The nanobody covers a largely helical surface of an anti-sigma factor from Gordonia. Leucine, valine and alanine side chains give this surface a hydrophobic stretch, with a tyrosine, arginines and several acidic residues nearby.

Target sequence: MAERVSLVRHAIGDVLDDTAVPETSAVDLLLALDAMCSVIIQCSDESRPLTCQCTVGDTHARLRVTGHLVGDVELRRRGYAWRLLDSAVDGLTVASHDDGSVQLSGHKAHRSAD

Starting nanobody: QVQLVESGGGLVQPRGSLRLSCAASGFTINDYFVSWYRQAPGKEREMVSTILGDRGLKNYSDSVKGRFTISRDNAKNTVYLHMNSLKPEDTAVYYCNALHGGLIPWGQGTQVTVSS

Backbone model:
Amino acid sequence: MAERVSLVRHAIGDVLDDTAVPETSAVDLLLALDAMCSVIIQCSDESRPLTCQCTVGDTHARLRVTGHLVGDVELRRRGYAWRLLDSAVDGLTVASHDDGSVQLSGHKAHRSAD
Amino acid sequence: QVQLVESGGGLVQPRGSLRLSCAASGFTINDYFVSWYRQAPGKEREMVSTILGDRGLKNYSDSVKGRFTISRDNAKNTVYLHMNSLKPEDTAVYYCNALHGGLIPWGQGTQVTVSS
Repeated sequence: MAERVSLVRHAIGDVLDDTAVPETSAVDLLLALDAMCSVIIQCSDESRPLTCQCTVGDTHARLRVTGHLVGDVELRRRGYAWRLLDSAVDGLTVASHDDGSVQLSGHKAHRSAD
Repeated sequence: QVQLVESGGGLVQPRGSLRLSCAASGFTINDYFVSWYRQAPGKEREMVSTILGDRGLKNYSDSVKGRFTISRDNAKNTVYLHMNSLKPEDTAVYYCNALHGGLIPWGQGTQVTVSS
């Protein structure tokens, strides 16, 4: 649900605010989080949860969103949300499993505003 | 019912200005990424600018950076695109959309035509 994505975004945003992640990187990470959730939700069952993780390292931050796709549906790496993901993160991976679970992972290097 | 309605398009001379409006109903625009897109005849729809109001985040495509400004008015539940220094290349139908658990259905858009 879109309201749950907003709540998760606020929680991840608050975590990022407590770290050394530059504001410009935090902007892109939050945009990527919303896009990752959106592409999974469009293909998922409302009964299945989304799991979001943010890991902040010394040189970069990582996002991971895990969900479950409906039936035999596969994520297509096309369309506007995917273009948004490609522009927002330094790297993007997609992993699919036989149980229908899917994991989107992205990372962003720390950059100063200057 | 979640909806965005575009308005404010028109015919303008080169180097002129326009302000487009994206009015939302059924949700609070401040809590979501809201984006402007444009589609010229024979071309793919492309993102122009995006805003996440509750954190003050904005982004622009390279083609409009420095000329267009995105903003919001929470009291009117509306996002604006302020377009300055308009060029014939900016001629397109402009659409807004939001990441509300996925992109919402596209509206009719608003036509911007830069003549001459």

Every structure here is predicted, and every verdict on binding comes from scoring those models rather than from measurement. Numbering runs sequentially along each chain, not by an antibody scheme.

In the starting model, binder F33 in CDR1 lies against target R9, L30, L31 and D34. In CDR2, binder D54 pairs with target R9, and binder R55 with target D14 and D17, while CDR3 reaches target D34, S38, Y80 and L84. Each variant is built on the template, meaning the best design so far.

G101→S, in CDR3, ranks lower than the starting design. The glycine only grazes target A2, S38, I41 and Q42, and the serine variant has no reliable modelled pose. The loop may favor glycine's small size or flexibility, though the contacts cannot establish this.

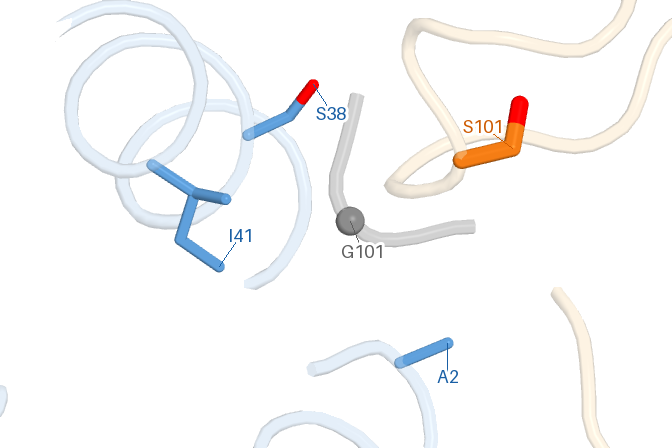
G101→S near target A2, S38 and I41, with the old side chain gray, the new one orange and target residues blue. These views use one predicted model apiece and draw its polar contacts as dashes; a bond that most other predictions lack is treated as absent in the text.

Y32→F/F33→Y is far inferior by the score. In the template, binder Y32 rests on target A2, and binder F33 meets a patch containing target L30 and L31. The swaps remove a hydroxyl from one ring and add one to the next. The variant cannot be placed with confidence, and either change could be responsible.

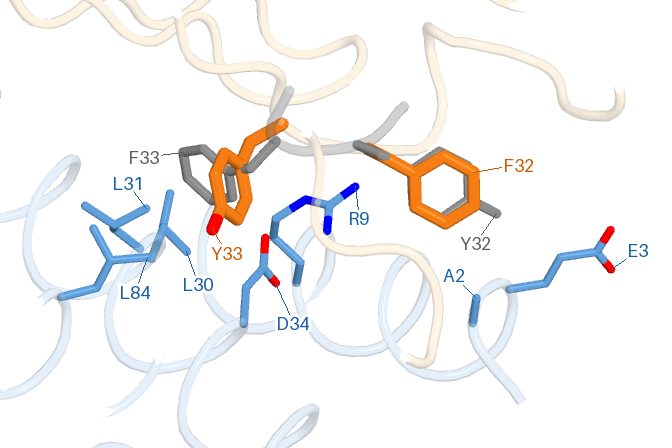
Y32→F/F33→Y with target A2, R9, L30, L31 and D34.

F33→Y/L52→M/G101→L is predicted to destabilize the complex greatly. Besides altering the ring at 33, it replaces the CDR2 leucine that touches target R9 and puts bulk where CDR3 had a glycine. No dependable pose emerges to separate these effects, and the starting design remains the template.

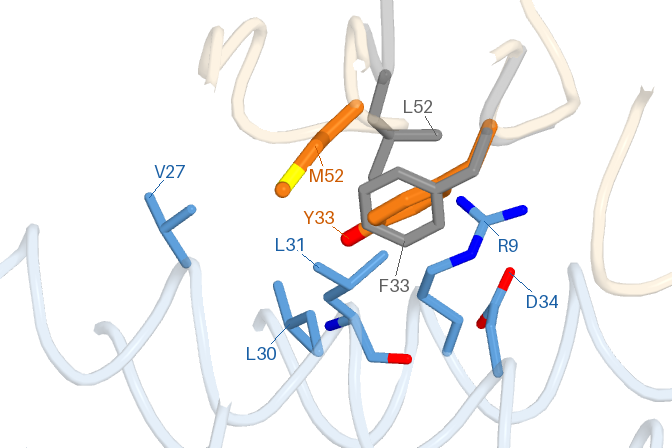
F33→Y/L52→M laid onto the template's pose, near target R9, L30, L31 and D34.

Y32→W ranks higher. The tyrosine touches target A2, whereas the tryptophan spans target A2 and S6, although binder H100 loses its own contact with A2. The larger ring plausibly helps by covering more of this helix. The variant becomes the template.

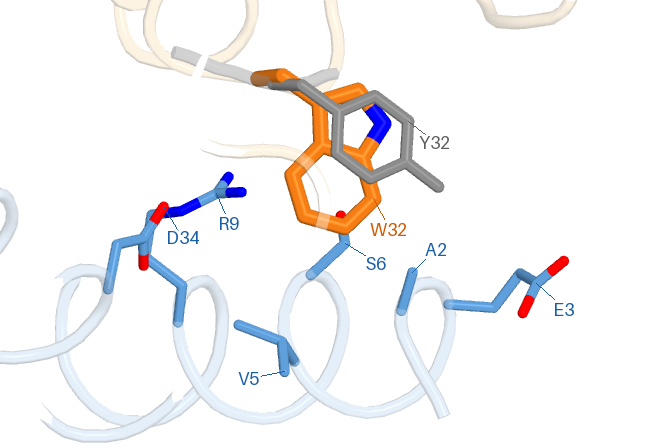
Y32→W beside target A2, V5, S6 and R9.

D54→S/L99→F/I104→S is predicted to stabilize the complex. Binder L99 touches target D34, A35 and L84; phenylalanine keeps these and adds L31, Y80 and A81. Binder S104 settles against target Y80, where isoleucine had no lasting contact, and binder Y37 and N97 gain hydrogen bonds to the same tyrosine. Binder N59 also reaches target T24.

In exchange, position 54 gives up its salt bridge to target R9 and hydrogen bond to H10, and binder W32, M47 and L103 lose their packing. Fuller coverage of the hydrophobic patch may outweigh these losses, but no swap is tested alone. All three are carried forward.

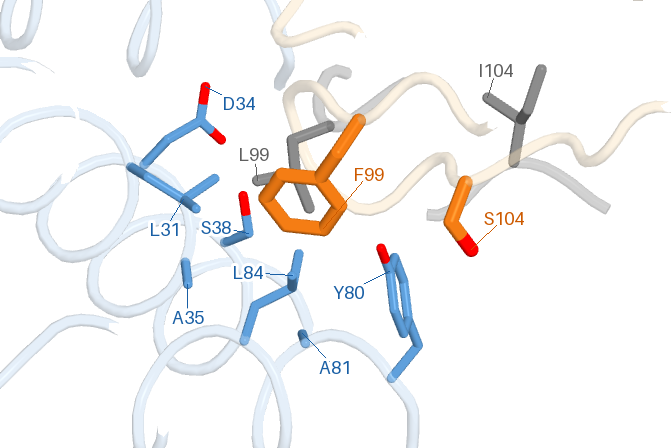
L99→F/I104→S among target L31, D34, A35, Y80, A81 and L84.

With T50→D/F99→I, the design ranks far lower and is set aside. Binder T50 sits against target V27, so aspartate would bring a charge to a nonpolar neighbor. Isoleucine lacks the broad ring that stretches from target L31 to Y80. Both explanations are inferences, since the variant's placement is uncertain.

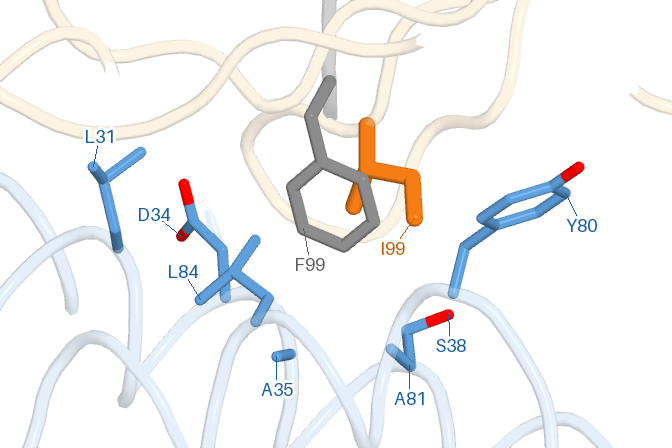
F99→I with target L31, A35, Y80 and L84.

F33→T/G102→D is far inferior by the score. Threonine offers much less surface than phenylalanine to target L30 and L31. Aspartate adds a charged side chain where binder G102 makes a backbone hydrogen bond to target S38. Without a trustworthy pose, the cost cannot be divided between them.

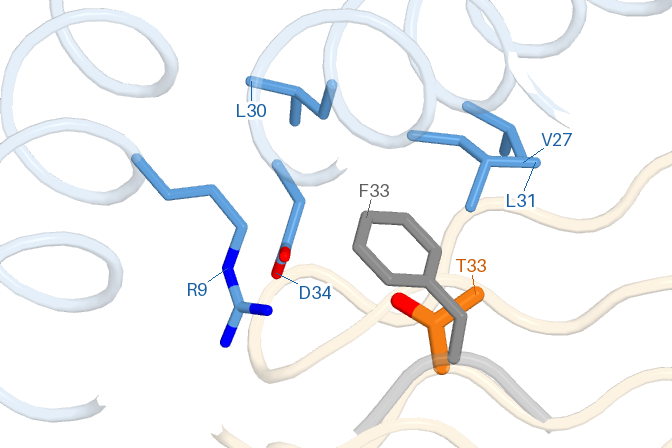
F33→T laid onto the template's pose, near target R9, L30, L31 and D34.

A large destabilization is predicted for F33→Y/L57→Y. Binder Y33 hydrogen-bonds to target D34 and the backbone of L30 and L31, but loses the packing against target R9. Binder Y57 keeps leucine's contacts with target E23, A26 and V27, reaches L30 and bonds to D17.

Elsewhere, binder D31 trades its backbone bond to target R9 for a salt bridge, binder L52 leaves R9, and binder H100 loses its bond to target A2. New hydrogen bonds need not improve a design: here they may fail to repay the burial of polar groups and the disturbance to their neighbors.

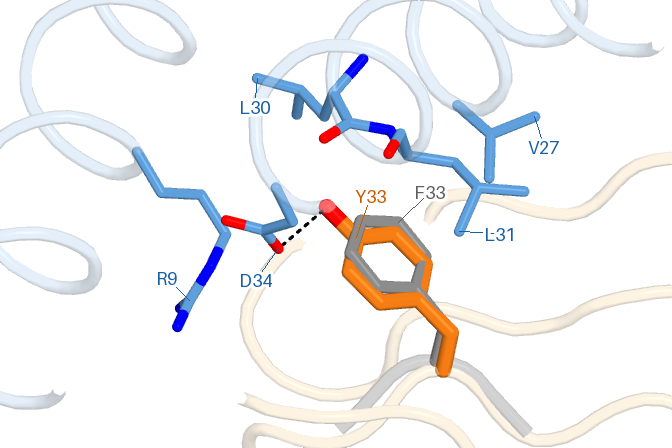
F33→Y amid target R9, V27, L30, L31 and D34.

G102→L ranks lower. Leucine lies against target S38 and Q42, but the glycine's backbone hydrogen bond to S38 disappears. Binder D31 and L52 also lose contacts with target R9, and binder H100 its bond to target A2. This suggests that the added bulk shifts the nanobody's fit well beyond the loop, and the template keeps its glycine.

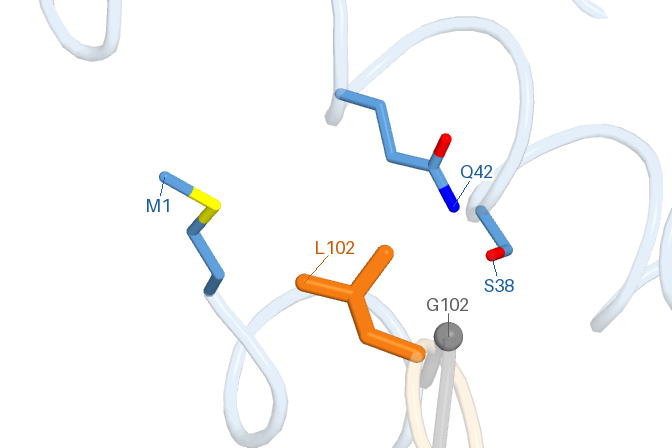
G102→L near target M1, S38 and Q42.

W32→Y/L103→R is superior by the score. Neither position holds a persistent contact with the target before or after, the tryptophan having already lost its packing in this template. The only contact change is that binder L52 comes away from target R9, so the contacts do not explain the gain. Both swaps enter the template, restoring the original tyrosine at 32.

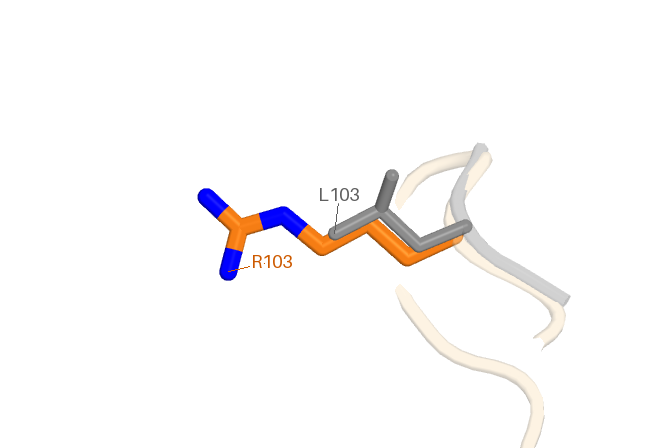
L103→R, with no target residue close enough to be drawn.

L52→R/N97→R/F99→H is predicted to destabilize the complex severely. In the template, binder L52 touches target L30, binder N97 bonds to target Y80, and binder F99 covers the hydrophobic patch. Two long charged side chains and a more polar ring may suit these sites poorly, but there is no convincing pose to confirm it.

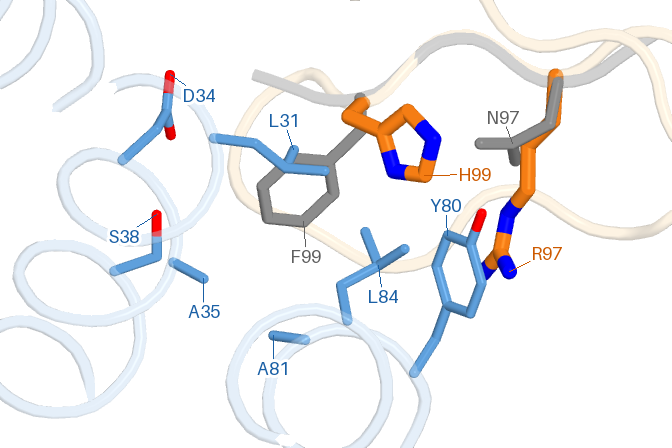
N97→R/F99→H laid onto the template's pose, near target L31, D34, Y80 and L84.

F33→P/G56→I ranks far below the template. Proline removes the ring lying on target L30 and L31 and constrains the CDR1 backbone. Isoleucine replaces a CDR2 glycine that just brushes target E23. Either could distort its loop, and the modelled binding arrangement is unreliable.

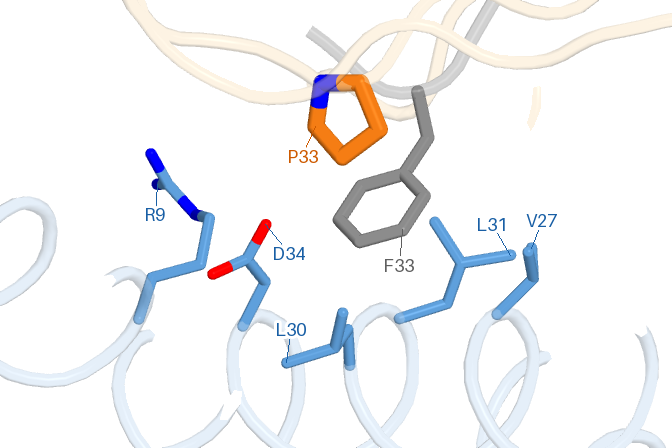
F33→P with target R9, L30, L31 and D34.

By the score, D31→A/F33→L/L57→S is far inferior. Binder D31 bonds to target R9 through its backbone, which alanine could in principle preserve. Leucine at 33 stays hydrophobic but loses the flat ring, and serine at 57 offers little to target A26 and V27. Reduced packing is a plausible cause, though the pose is unresolved.

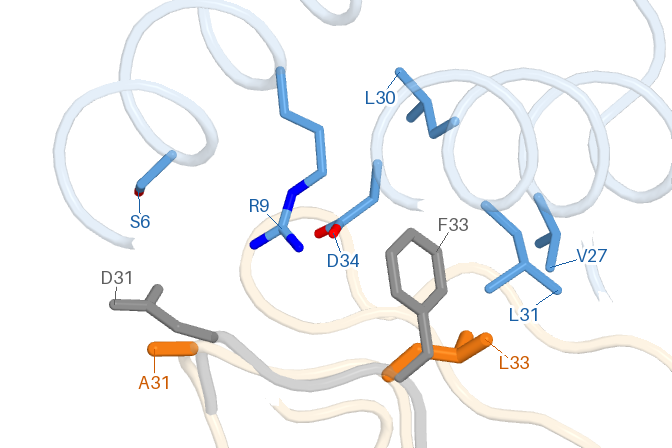
D31→A/F33→L laid onto the template's pose, near target S6, R9, L30, L31 and D34.

F33→Q/G56→N/K58→R also ranks far lower. Glutamine would bring a polar amide to the target's leucines, and asparagine reduces backbone freedom at 56. Arginine retains the charge of binder K58, whose backbone bonds to target E23. The variant finds no secure placement. Like every earlier replacement of F33, this one comes with other swaps, so the ring's importance is inferred from the pattern.

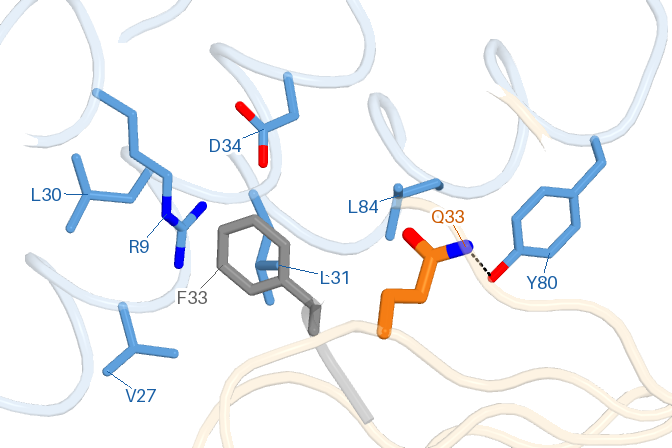
F33→Q near target R9, V27, L30, L31 and D34.

R55→L/G101→S/G102→D is predicted to destabilize the complex. Binder R55 forms salt bridges with target D14 and D17 and bonds to the backbone of G13; leucine replaces all this with packing on target H10. Binder S101 keeps the backbone bond to target D34 and adds one to S38, while binder D102 loses the S38 bond and touches target A2. Binder S54 gains a bond to target H10. The lost charge pairing may outweigh the gains, although the glycine swaps could contribute too.

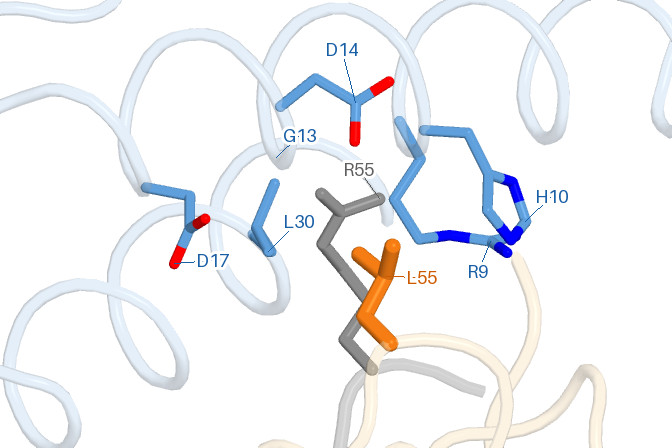
R55→L beside target H10, G13, D14 and D17.

R55→L/K58→R/N97→D is far inferior by the score. It again removes the partner of target D14 and D17, and it puts a negative charge in place of the amide that bonds to target Y80. No firm pose results. Because R55→L also appears in the preceding, milder loss, the other swaps probably add to the damage.

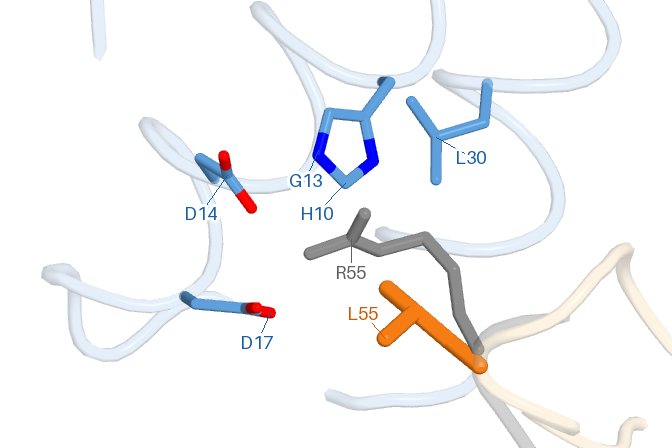
R55→L laid onto the template's pose, near target H10, G13, D14 and D17.

For S54→L/F99→M, the prediction is a strongly destabilized complex. Binder S54 only skims target R9, whereas binder F99 has broad contact around target L31, Y80 and L84. Flexible methionine may fill that site less well than a rigid ring, but the pose is uncertain and the leucine may share the blame.

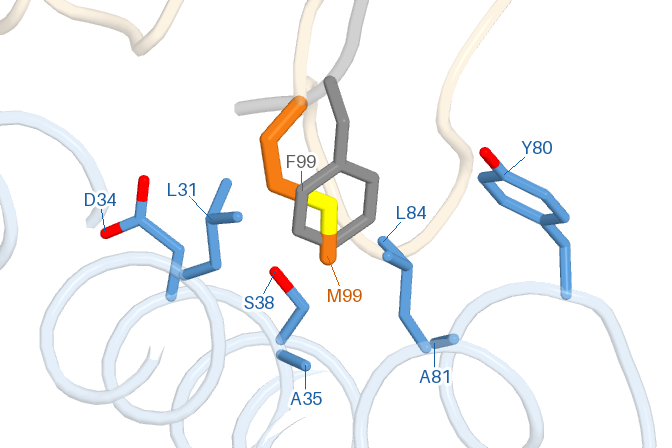
F99→M among target L31, A35, Y80, A81 and L84.

G53→V/H100→N ranks higher. Position 53 makes no sustained target contact with either residue. Binder H100 bonds to target A2, R9 and D34 and lies against V5 and S6, while asparagine makes only glancing contact there. Binder L52 regains target R9, and the backbone bond to target S38 passes from binder G102 to G101. The loops may settle more comfortably, but the contacts do not clearly account for the gain. Both swaps are kept.

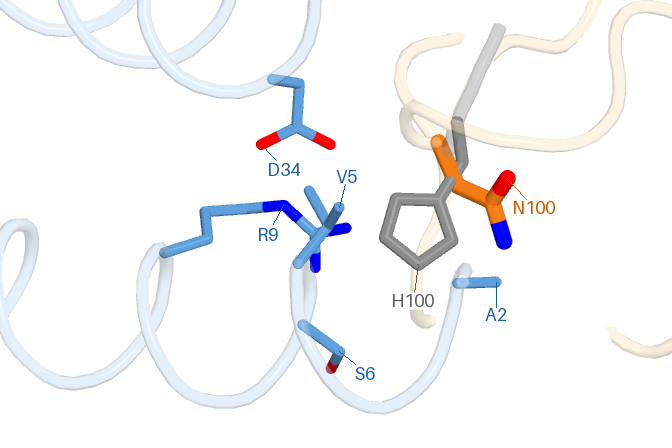
H100→N near target A2, V5, S6, R9 and D34.

This variant is the best overall. It carries G53→V/D54→S/L99→F/H100→N/L103→R/I104→S, ranks far higher than the starting design and has a confidently predicted interface.

Final nanobody: QVQLVESGGGLVQPRGSLRLSCAASGFTINDYFVSWYRQAPGKEREMVSTILVSRGLKNYSDSVKGRFTISRDNAKNTVYLHMNSLKPEDTAVYYCNAFNGGRSPWGQGTQVTVSS

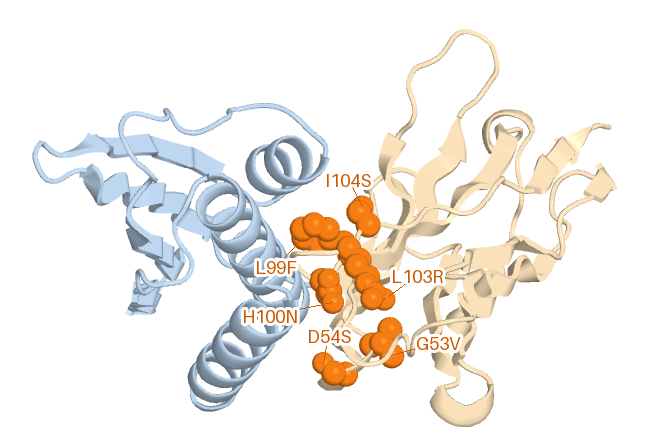
The whole final complex, with the target pale blue, the binder pale orange and side chains that differ from the start as orange spheres.

Against this target, the predictions favor two phenylalanines on the hydrophobic stretch: binder F33 over target V27, L30 and L31, and binder F99 among target L31, A35, Y80, A81 and L84. Every variant replacing either ranks far lower, although each also carries other swaps.

Around this core, the favored design pairs a positive side chain, binder R55, with target D14 and D17, and a negative one, binder D31, with target R9. Binder L52 and L57 supply nonpolar packing, while binder K58 and N59 hydrogen-bond to target E23 and D28. Target Y80 takes hydrogen bonds from binder Y37 and N97 and rests against binder S104 and W106. Glycines at binder 101 and 102 appear to suit the close backbone approach to target S38.

The predictions argue against polar or nonaromatic replacements for the two phenylalanines and against side chains on those two glycines. More tentatively, they disfavor removing the charge at binder 55 or adding charges at binder 50, 52 or 97. They do not reward extra contacts as such, and the higher-ranking variants all preserve the hydrophobic core and the salt bridges of binder R55.